# Reviewing a nanobody against the helical face of a VHS domain protein

This site posed a mixed chemical problem: exposed aromatic and aliphatic side chains lay among glutamates and arginines, so a binder had to cover nonpolar surface without burying unpaired charges. The target was a VHS domain-containing protein from flowering plants (Mesangiospermae).

Target sequence: MDSSRRAVESYWRSRMIDAATSDEDKVTPVYKLEEICELLRSSHVSIVKDVSEFMLKRLDHKSPLVKQKALRLIKYAVGKSGAEFRREMQRHSVAVKHQNWFPKWAYGN

Starting nanobody: QVQLQESGGGLVQAGGSLRLSCAASGSISSIDYITWYRQAPGKQREWVATMFGDSPPYYASSVEGRFTLSRDNAKNTVYLQMNSLKPEDTAVYYCNLQSPEGEYWGQGTQVTVSS

Computed backbone of the complex, before any changes:
């Protein structure tokens, strides 16, 4: 019961990240970025880890537009989403450094 | 084609309450999440509240404790109960629905809170 509920909730959050990093040729509005920042600020660490992984998976998308939106979302959230999200981005920084795009702000407070 | 229709807005005195409704017409197989946004004249649109499926909603800090987001799946309708309203809550309120088929917006409903 609890694992099924957790899987469904994880799916819903991935859909929010997909919508914020869509392959549409339109800039993601700031109010959608703020919505995700509040999710990250108000959520348990396990949820922050899940959402962080969803964002990082969007960086592996074949579309340059999706990659660009994912980078913008991550940069925005690092500045606004609290220490737990910053720690998650630091934890994943090694995997991202191999792409030579991960900004230095992800290593600091 | 799915369309969303907001209703329940109006003029209310500070401290009062309103219940906004957002009804979907057309065929939607499921709802991933529902969001309310608002926009005051001359200001950028801002996020108000989000509900994933039937999970407890989360809210912008400016409305937390005063607003409650809920849904009635049988009626394909979403509600935003707004209590202890303040003049700062004056805005056009928009519902936004994300489904596997796409994103849908309502045209908005005006809420005006007088002091």
């Amino acid at each position: 019961m609890d694992s099924s509920r957790r899987a469904v909730e994880s799916y819903w959050r991935s859909r929010m990240i997909d919508a914020a990093t869509s392959d549409e040729d339109k800039v993601t509005p700031v109010y959608k970025l703020e919505e995700i920042c509040e999710l990250l600020r108000s959520s348990h660490v396990s949820i922050v880890k899940d959402v962080s992984e969803f964002m990082l998976k969007r960086l592996d998308h074949k579309s340059p537009l999706v990659k660009q939106k994912a980078l913008r979302l991550i940069k925005y959230a690092v500045g606004k989403s609290g220490a737990e999200f910053r720690r998650e981005m630091q934890r994943h920084s090694v995997a991202v450094k191999h792409q030579n795009w991960f900004p230095k702000w992800a290593y600091g407070n | 084609q799915v369309q969303l229709q907001e209703s329940g807005g109006g003029l209310v005195q500070a401290g009062g309450s309103l219940r906004l409704s957002c009804a979907a017409s057309g065929s939607i197989s499921s709802i991933d999440y529902i969001t309310w946004y608002r926009q005051a004249p001359g200001k950028q649109r801002e996020w108000v509240a989000t509900m994933f499926g039937d999970s407890p909603p989360y809210y912008a800090s400016s409305v937390e404790g005063r607003f409650t987001l809920s849904r009635d799946n049988a009626k394909n309708t979403v509600y935003l109960q707004m209590n202890s309203l303040k003049p700062e809550d004056t805005a056009v309120y928009y519902c936004n629905l994300q489904s596997p088929e796409g994103e849908y917006w309502g045209q908005g409903t005006q809420v005006t809170v007088s002091s």

Every structure and binding effect described here was computed, and none was measured. Numbering is sequential along each chain, without an antibody scheme, and substituted positions always belong to the binder.

Initially, CDR1 met target R15, M16 and E35, while CDR2 stretched from target R5 to L39. Framework side chains lay against target Y31, E35 and E38.

## The CDR1 and CDR2 surface

Trial 1 combined I to T at position 31, F to Y at position 52 and Y to I at position 58, and predicted affinity decreased sharply. Binder F52 had nestled among target W12, R13, M16 and L39, and binder Y58 had covered target E38 and L39. The variant could not be placed reliably, so a buried hydroxyl or a lost ring were only possible explanations.

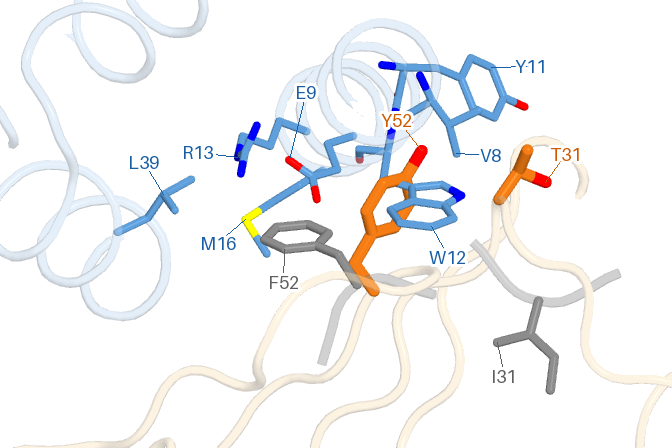
F to Y at position 52 and I to T at position 31, overlaid on the earlier pose near target W12 and M16, with old side chains gray, new ones orange and target residues blue. Only one of the repeated predictions is pictured each time, with dashes for its possible hydrogen bonds; the discussion ignores those that don't recur across predictions.

Trial 2, D to K at position 32 in CDR1, was far inferior by the score. The aspartate had formed a salt bridge with target R15. No dependable pose emerged, but lysine may have been repelled by that arginine.

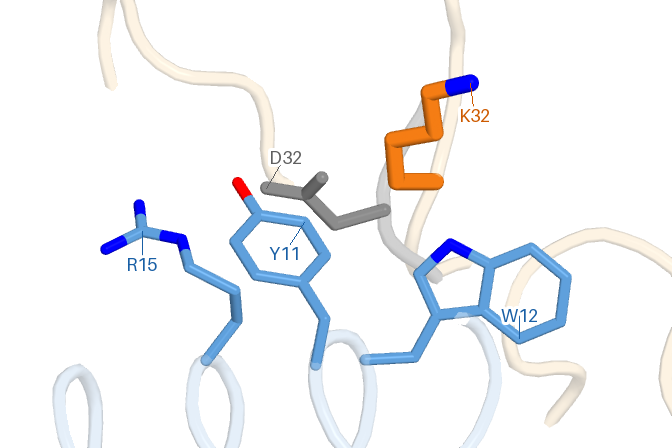
D to K at position 32, overlaid on the earlier pose near target W12 and R15.

With S to I at position 55, P to F at position 56 and P to Q at position 100, trial 3 had much lower predicted affinity. Binder S55 had hydrogen-bonded to target R5 and E9, which an isoleucine side chain cannot do. Replacing two prolines could also have altered the loops, and the binding geometry remained uncertain.

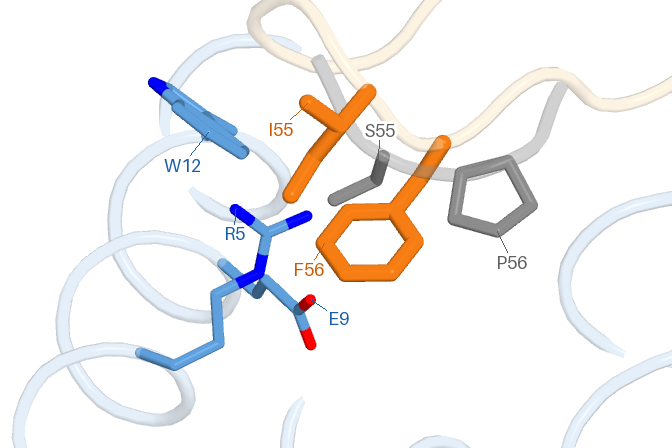
P to F at position 56 and S to I at position 55, overlaid on the earlier pose near target R5 and E9.

Trial 4 introduced T to Y at position 35, D to E at position 54 and Y to N at position 59, greatly decreasing predicted affinity. Binder T35 had hydrogen-bonded to target E35, and binder D54 had paired with target R5. The bulky tyrosine may have crowded the interface, though no trustworthy pose showed this.

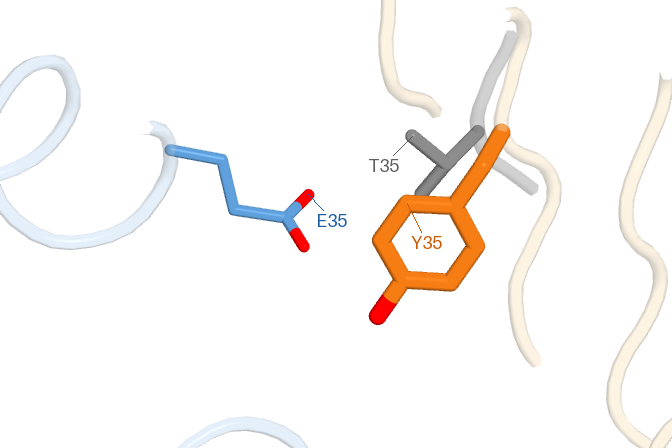
T to Y at position 35, beside target E35.

Trial 5 made F to L at position 52, Y to F at position 58 and Q to N at position 98, and predicted affinity increased greatly. In CDR2, the smaller L52 retained target W12 and M16, while F58 added target E35 to its contacts with E38 and L39. Binder Y33 gained contact with target W12, although binder D32 lost its salt bridge. Better overall nonpolar fit may have outweighed that loss. All three substitutions were carried forward as the running best.

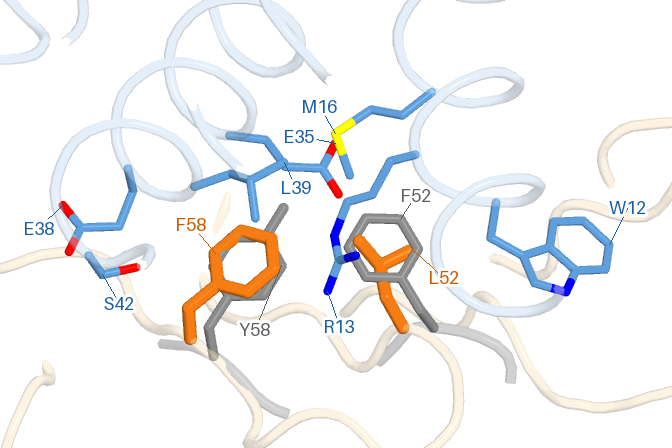
Y to F at position 58 and F to L at position 52, near target W12, M16, E35 and L39.

## The loops around target W12 and E35

After P to T at position 100 in CDR3, trial 6 was far inferior by the score. Proline had rested against target W12, whereas threonine only grazed target Y11 and W12. The pose shifted, and binder D32 and L52 also lost that tryptophan, suggesting that proline's rigid ring helped seat the loops.

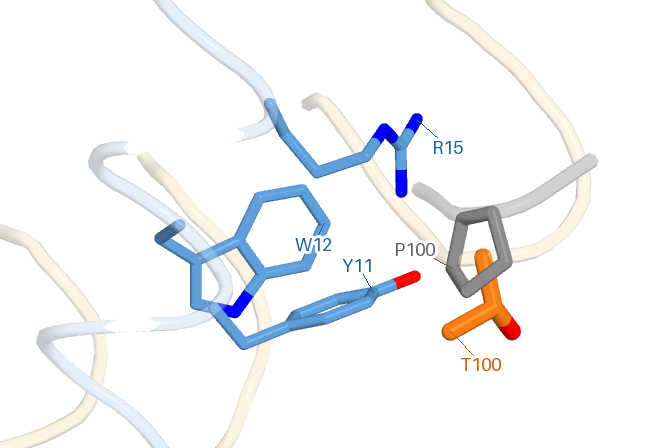
P to T at position 100, near target Y11, W12 and R15.

Trial 7 joined T to V at position 50, F to M at position 58 and P to G at position 100; predicted affinity was much lower. Valine lacked the hydroxyl that had bonded to target E35, and the other substitutions removed rings lying against target L39 and W12. Without a credible pose, the cause stayed open.

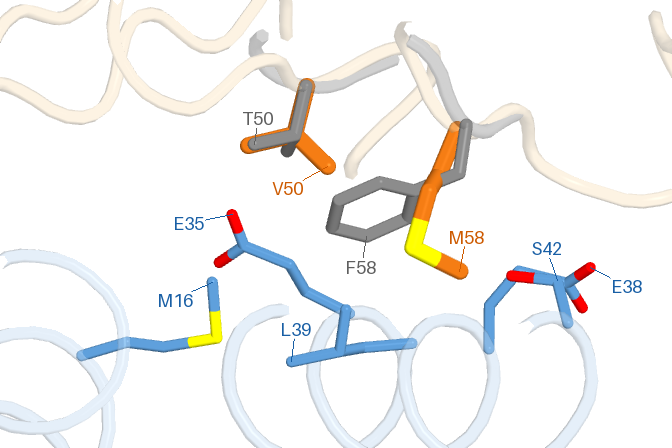
F to M at position 58 and T to V at position 50, overlaid on the earlier pose near target E35 and L39.

In trial 8, D to S at position 32, Y to V at position 33 and S to N at position 55 decreased predicted affinity steeply. Binder Y33 had touched target W12 and M16 and hydrogen-bonded to E35, a span too long for valine. Binder S55 had bonded to target E9 and R13. The new contacts could not be established.

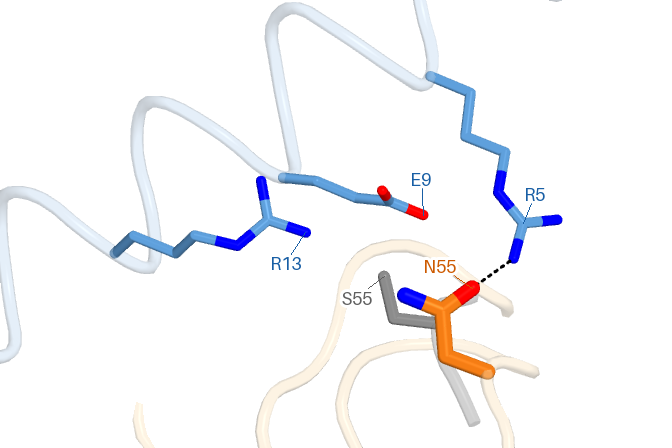
S to N at position 55, near target R5, E9 and R13.

Trial 9, with D to A at position 32, L to Q at position 52 and F to H at position 58, was far inferior by the score. The original residues had together covered target W12, M16 and L39. More polar side chains at 52 and 58 probably suited that surface poorly, although the variant's placement was unresolved.

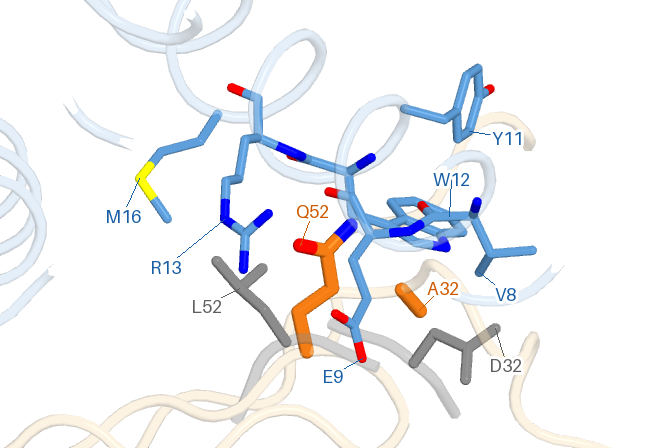
L to Q at position 52 and D to A at position 32, overlaid on the earlier pose near target W12 and M16.

## The charged contacts and CDR3

Trial 10 brought D to E at position 54, Y to F at position 59 and S to T at position 99, and predicted affinity was lower. Binder D54 had made a salt bridge to target R5 and a backbone hydrogen bond with target E9; the longer glutamate merely brushed target W12. Positions 59 and 99 kept their contacts, making position 54 the likeliest cause, though it was not isolated.

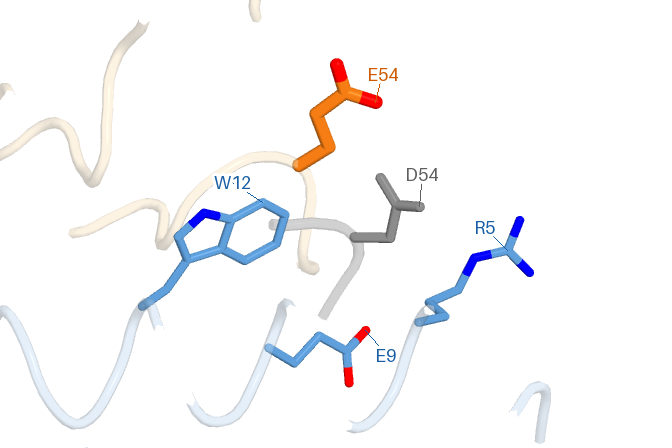
D to E at position 54, near target R5, E9 and W12.

Y to R at position 33, in trial 11, increased predicted affinity. This CDR1 residue kept target W12, gave up M16, and exchanged a hydrogen bond with target E35 for a salt bridge. A positive partner probably suited the carboxylate better than a neutral hydroxyl did, even though binder T35 lost its bond there. R33 entered the running best.

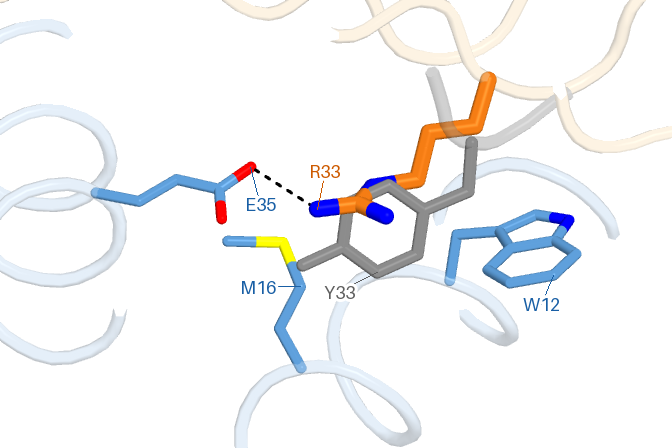
Y to R at position 33, near target W12, M16 and E35.

Trial 12, S to T at position 99 alone, left predicted affinity essentially unchanged. Neither residue made a persistent target contact from this part of CDR3, so the added methyl apparently mattered little. Serine stayed.

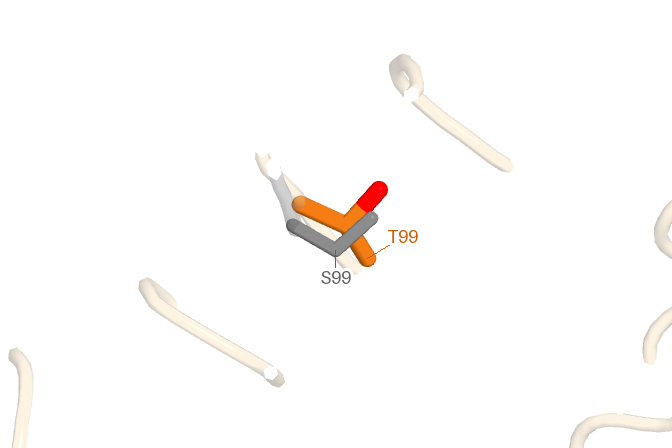
S to T at position 99, with no target residue close enough to draw.

## CDR2 and its neighbours across the helices

Trial 13 combined D to N at position 32, F to Y at position 58 and N to Y at position 98, and was far inferior by the score. Position 32 lost target V8, and binder R33 lost target W12, while positions 58 and 98 kept their partners. These modest differences did not explain so large a decrease.

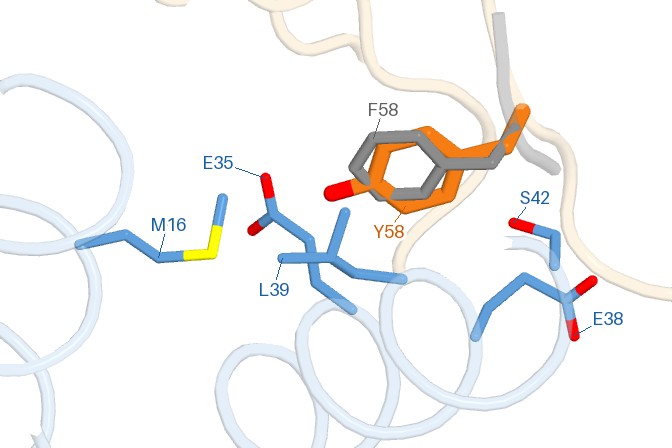
F to Y at position 58, near target E35, E38 and L39.

For trial 14, S to N at position 55, F to I at position 58 and N to S at position 98 gave lower predicted affinity. Isoleucine no longer reached target E35, and positions 54 and 55 lost their backbone hydrogen bonds with target E9. New contacts from binder D32 and L52 apparently did not compensate.

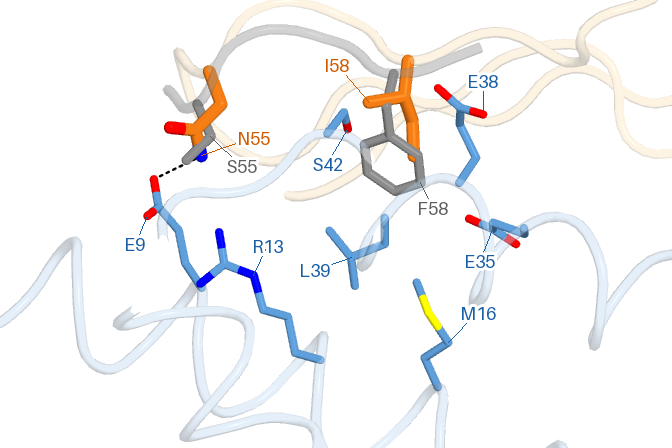
F to I at position 58 and S to N at position 55, near target E9, E35 and L39.

Trial 15 made R to K at position 33, L to V at position 52 and E to S at position 101, and proved superior by the score. Lysine preserved the salt bridge to target E35 while lying against M16 instead of W12. Position 52 moved from target M16 to E9, and binder D32 gained a hydrogen bond to target W12. Position 101 had no lasting contact either way. The three became part of the running best, with their individual contributions unknown.

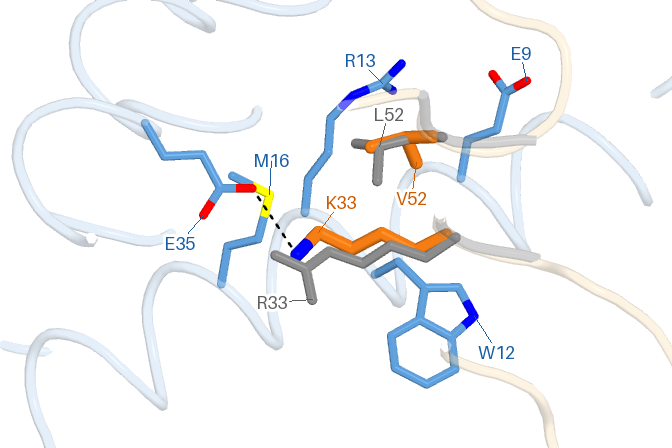
R to K at position 33 and L to V at position 52, near target E9, W12, M16 and E35.

With T to I at position 50 in trial 16, predicted affinity decreased greatly. Isoleucine still touched target E35 but could not hydrogen-bond to it, and binder K33 lost its salt bridge too. The carboxylate was probably left covered without adequate polar partners.

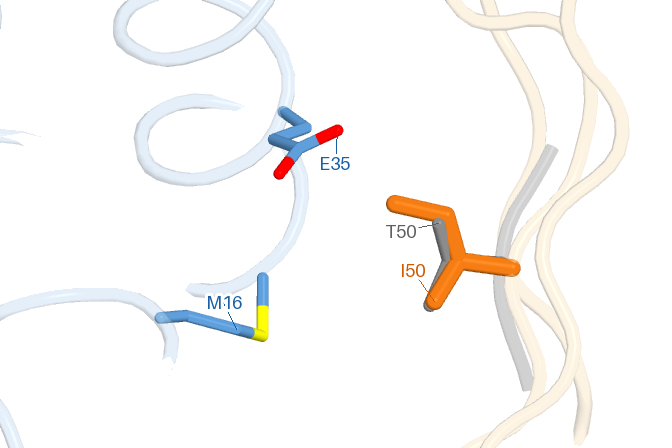
T to I at position 50, near target M16 and E35.

Trial 17, N to G at position 98, was about equal by the score. Glycine lost most of the contact with target W12, but binder E103 gained contact there and a salt bridge to target R15, perhaps offsetting the loss. Asparagine was retained.

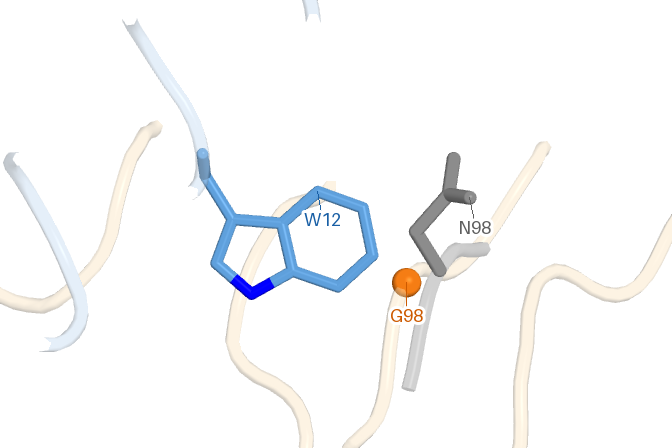
N to G at position 98, beside target W12.

## The whole interface

The best design overall came from trial 15, with far higher predicted affinity than the start. Its substituted residues were K33, V52, F58, N98 and S101, and its interface was modelled with confidence.

Final sequence: QVQLQESGGGLVQAGGSLRLSCAASGSISSIDKITWYRQAPGKQREWVATMVGDSPPFYASSVEGRFTLSRDNAKNTVYLQMNSLKPEDTAVYYCNLNSPSGEYWGQGTQVTVSS

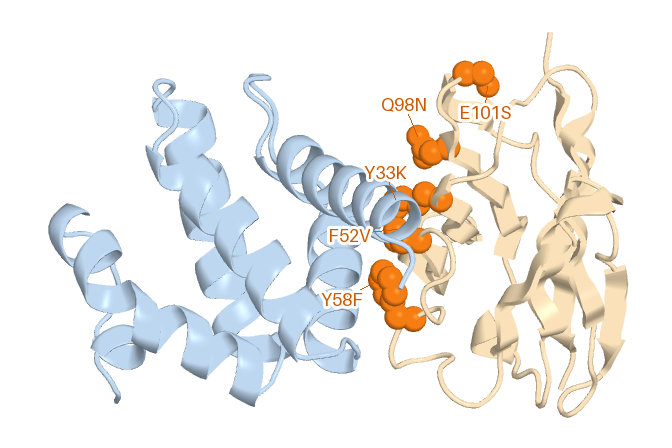
The final complex, with the target pale blue, the binder pale orange and side chains differing from the start as orange spheres.

The predictions favored giving target E35 two polar partners: a positive side chain at binder position 33 and a threonine hydroxyl at 50. They also favored short polar residues, binder D54 and S55, beside target R5, E9 and R13, and the retention of binder D32 and P100 near target W12. An aliphatic residue at 52 and phenylalanine at 58 were supported only in combinations. Framework Y37, R45 and W47 covered target Y31 but were never varied.

The clearest things to avoid, each predicted to be costly alone, were lysine at 32, isoleucine at 50 and threonine at 100. Overall, the models preferred a binder that covered the helices' nonpolar surface while keeping the neighbouring charges paired.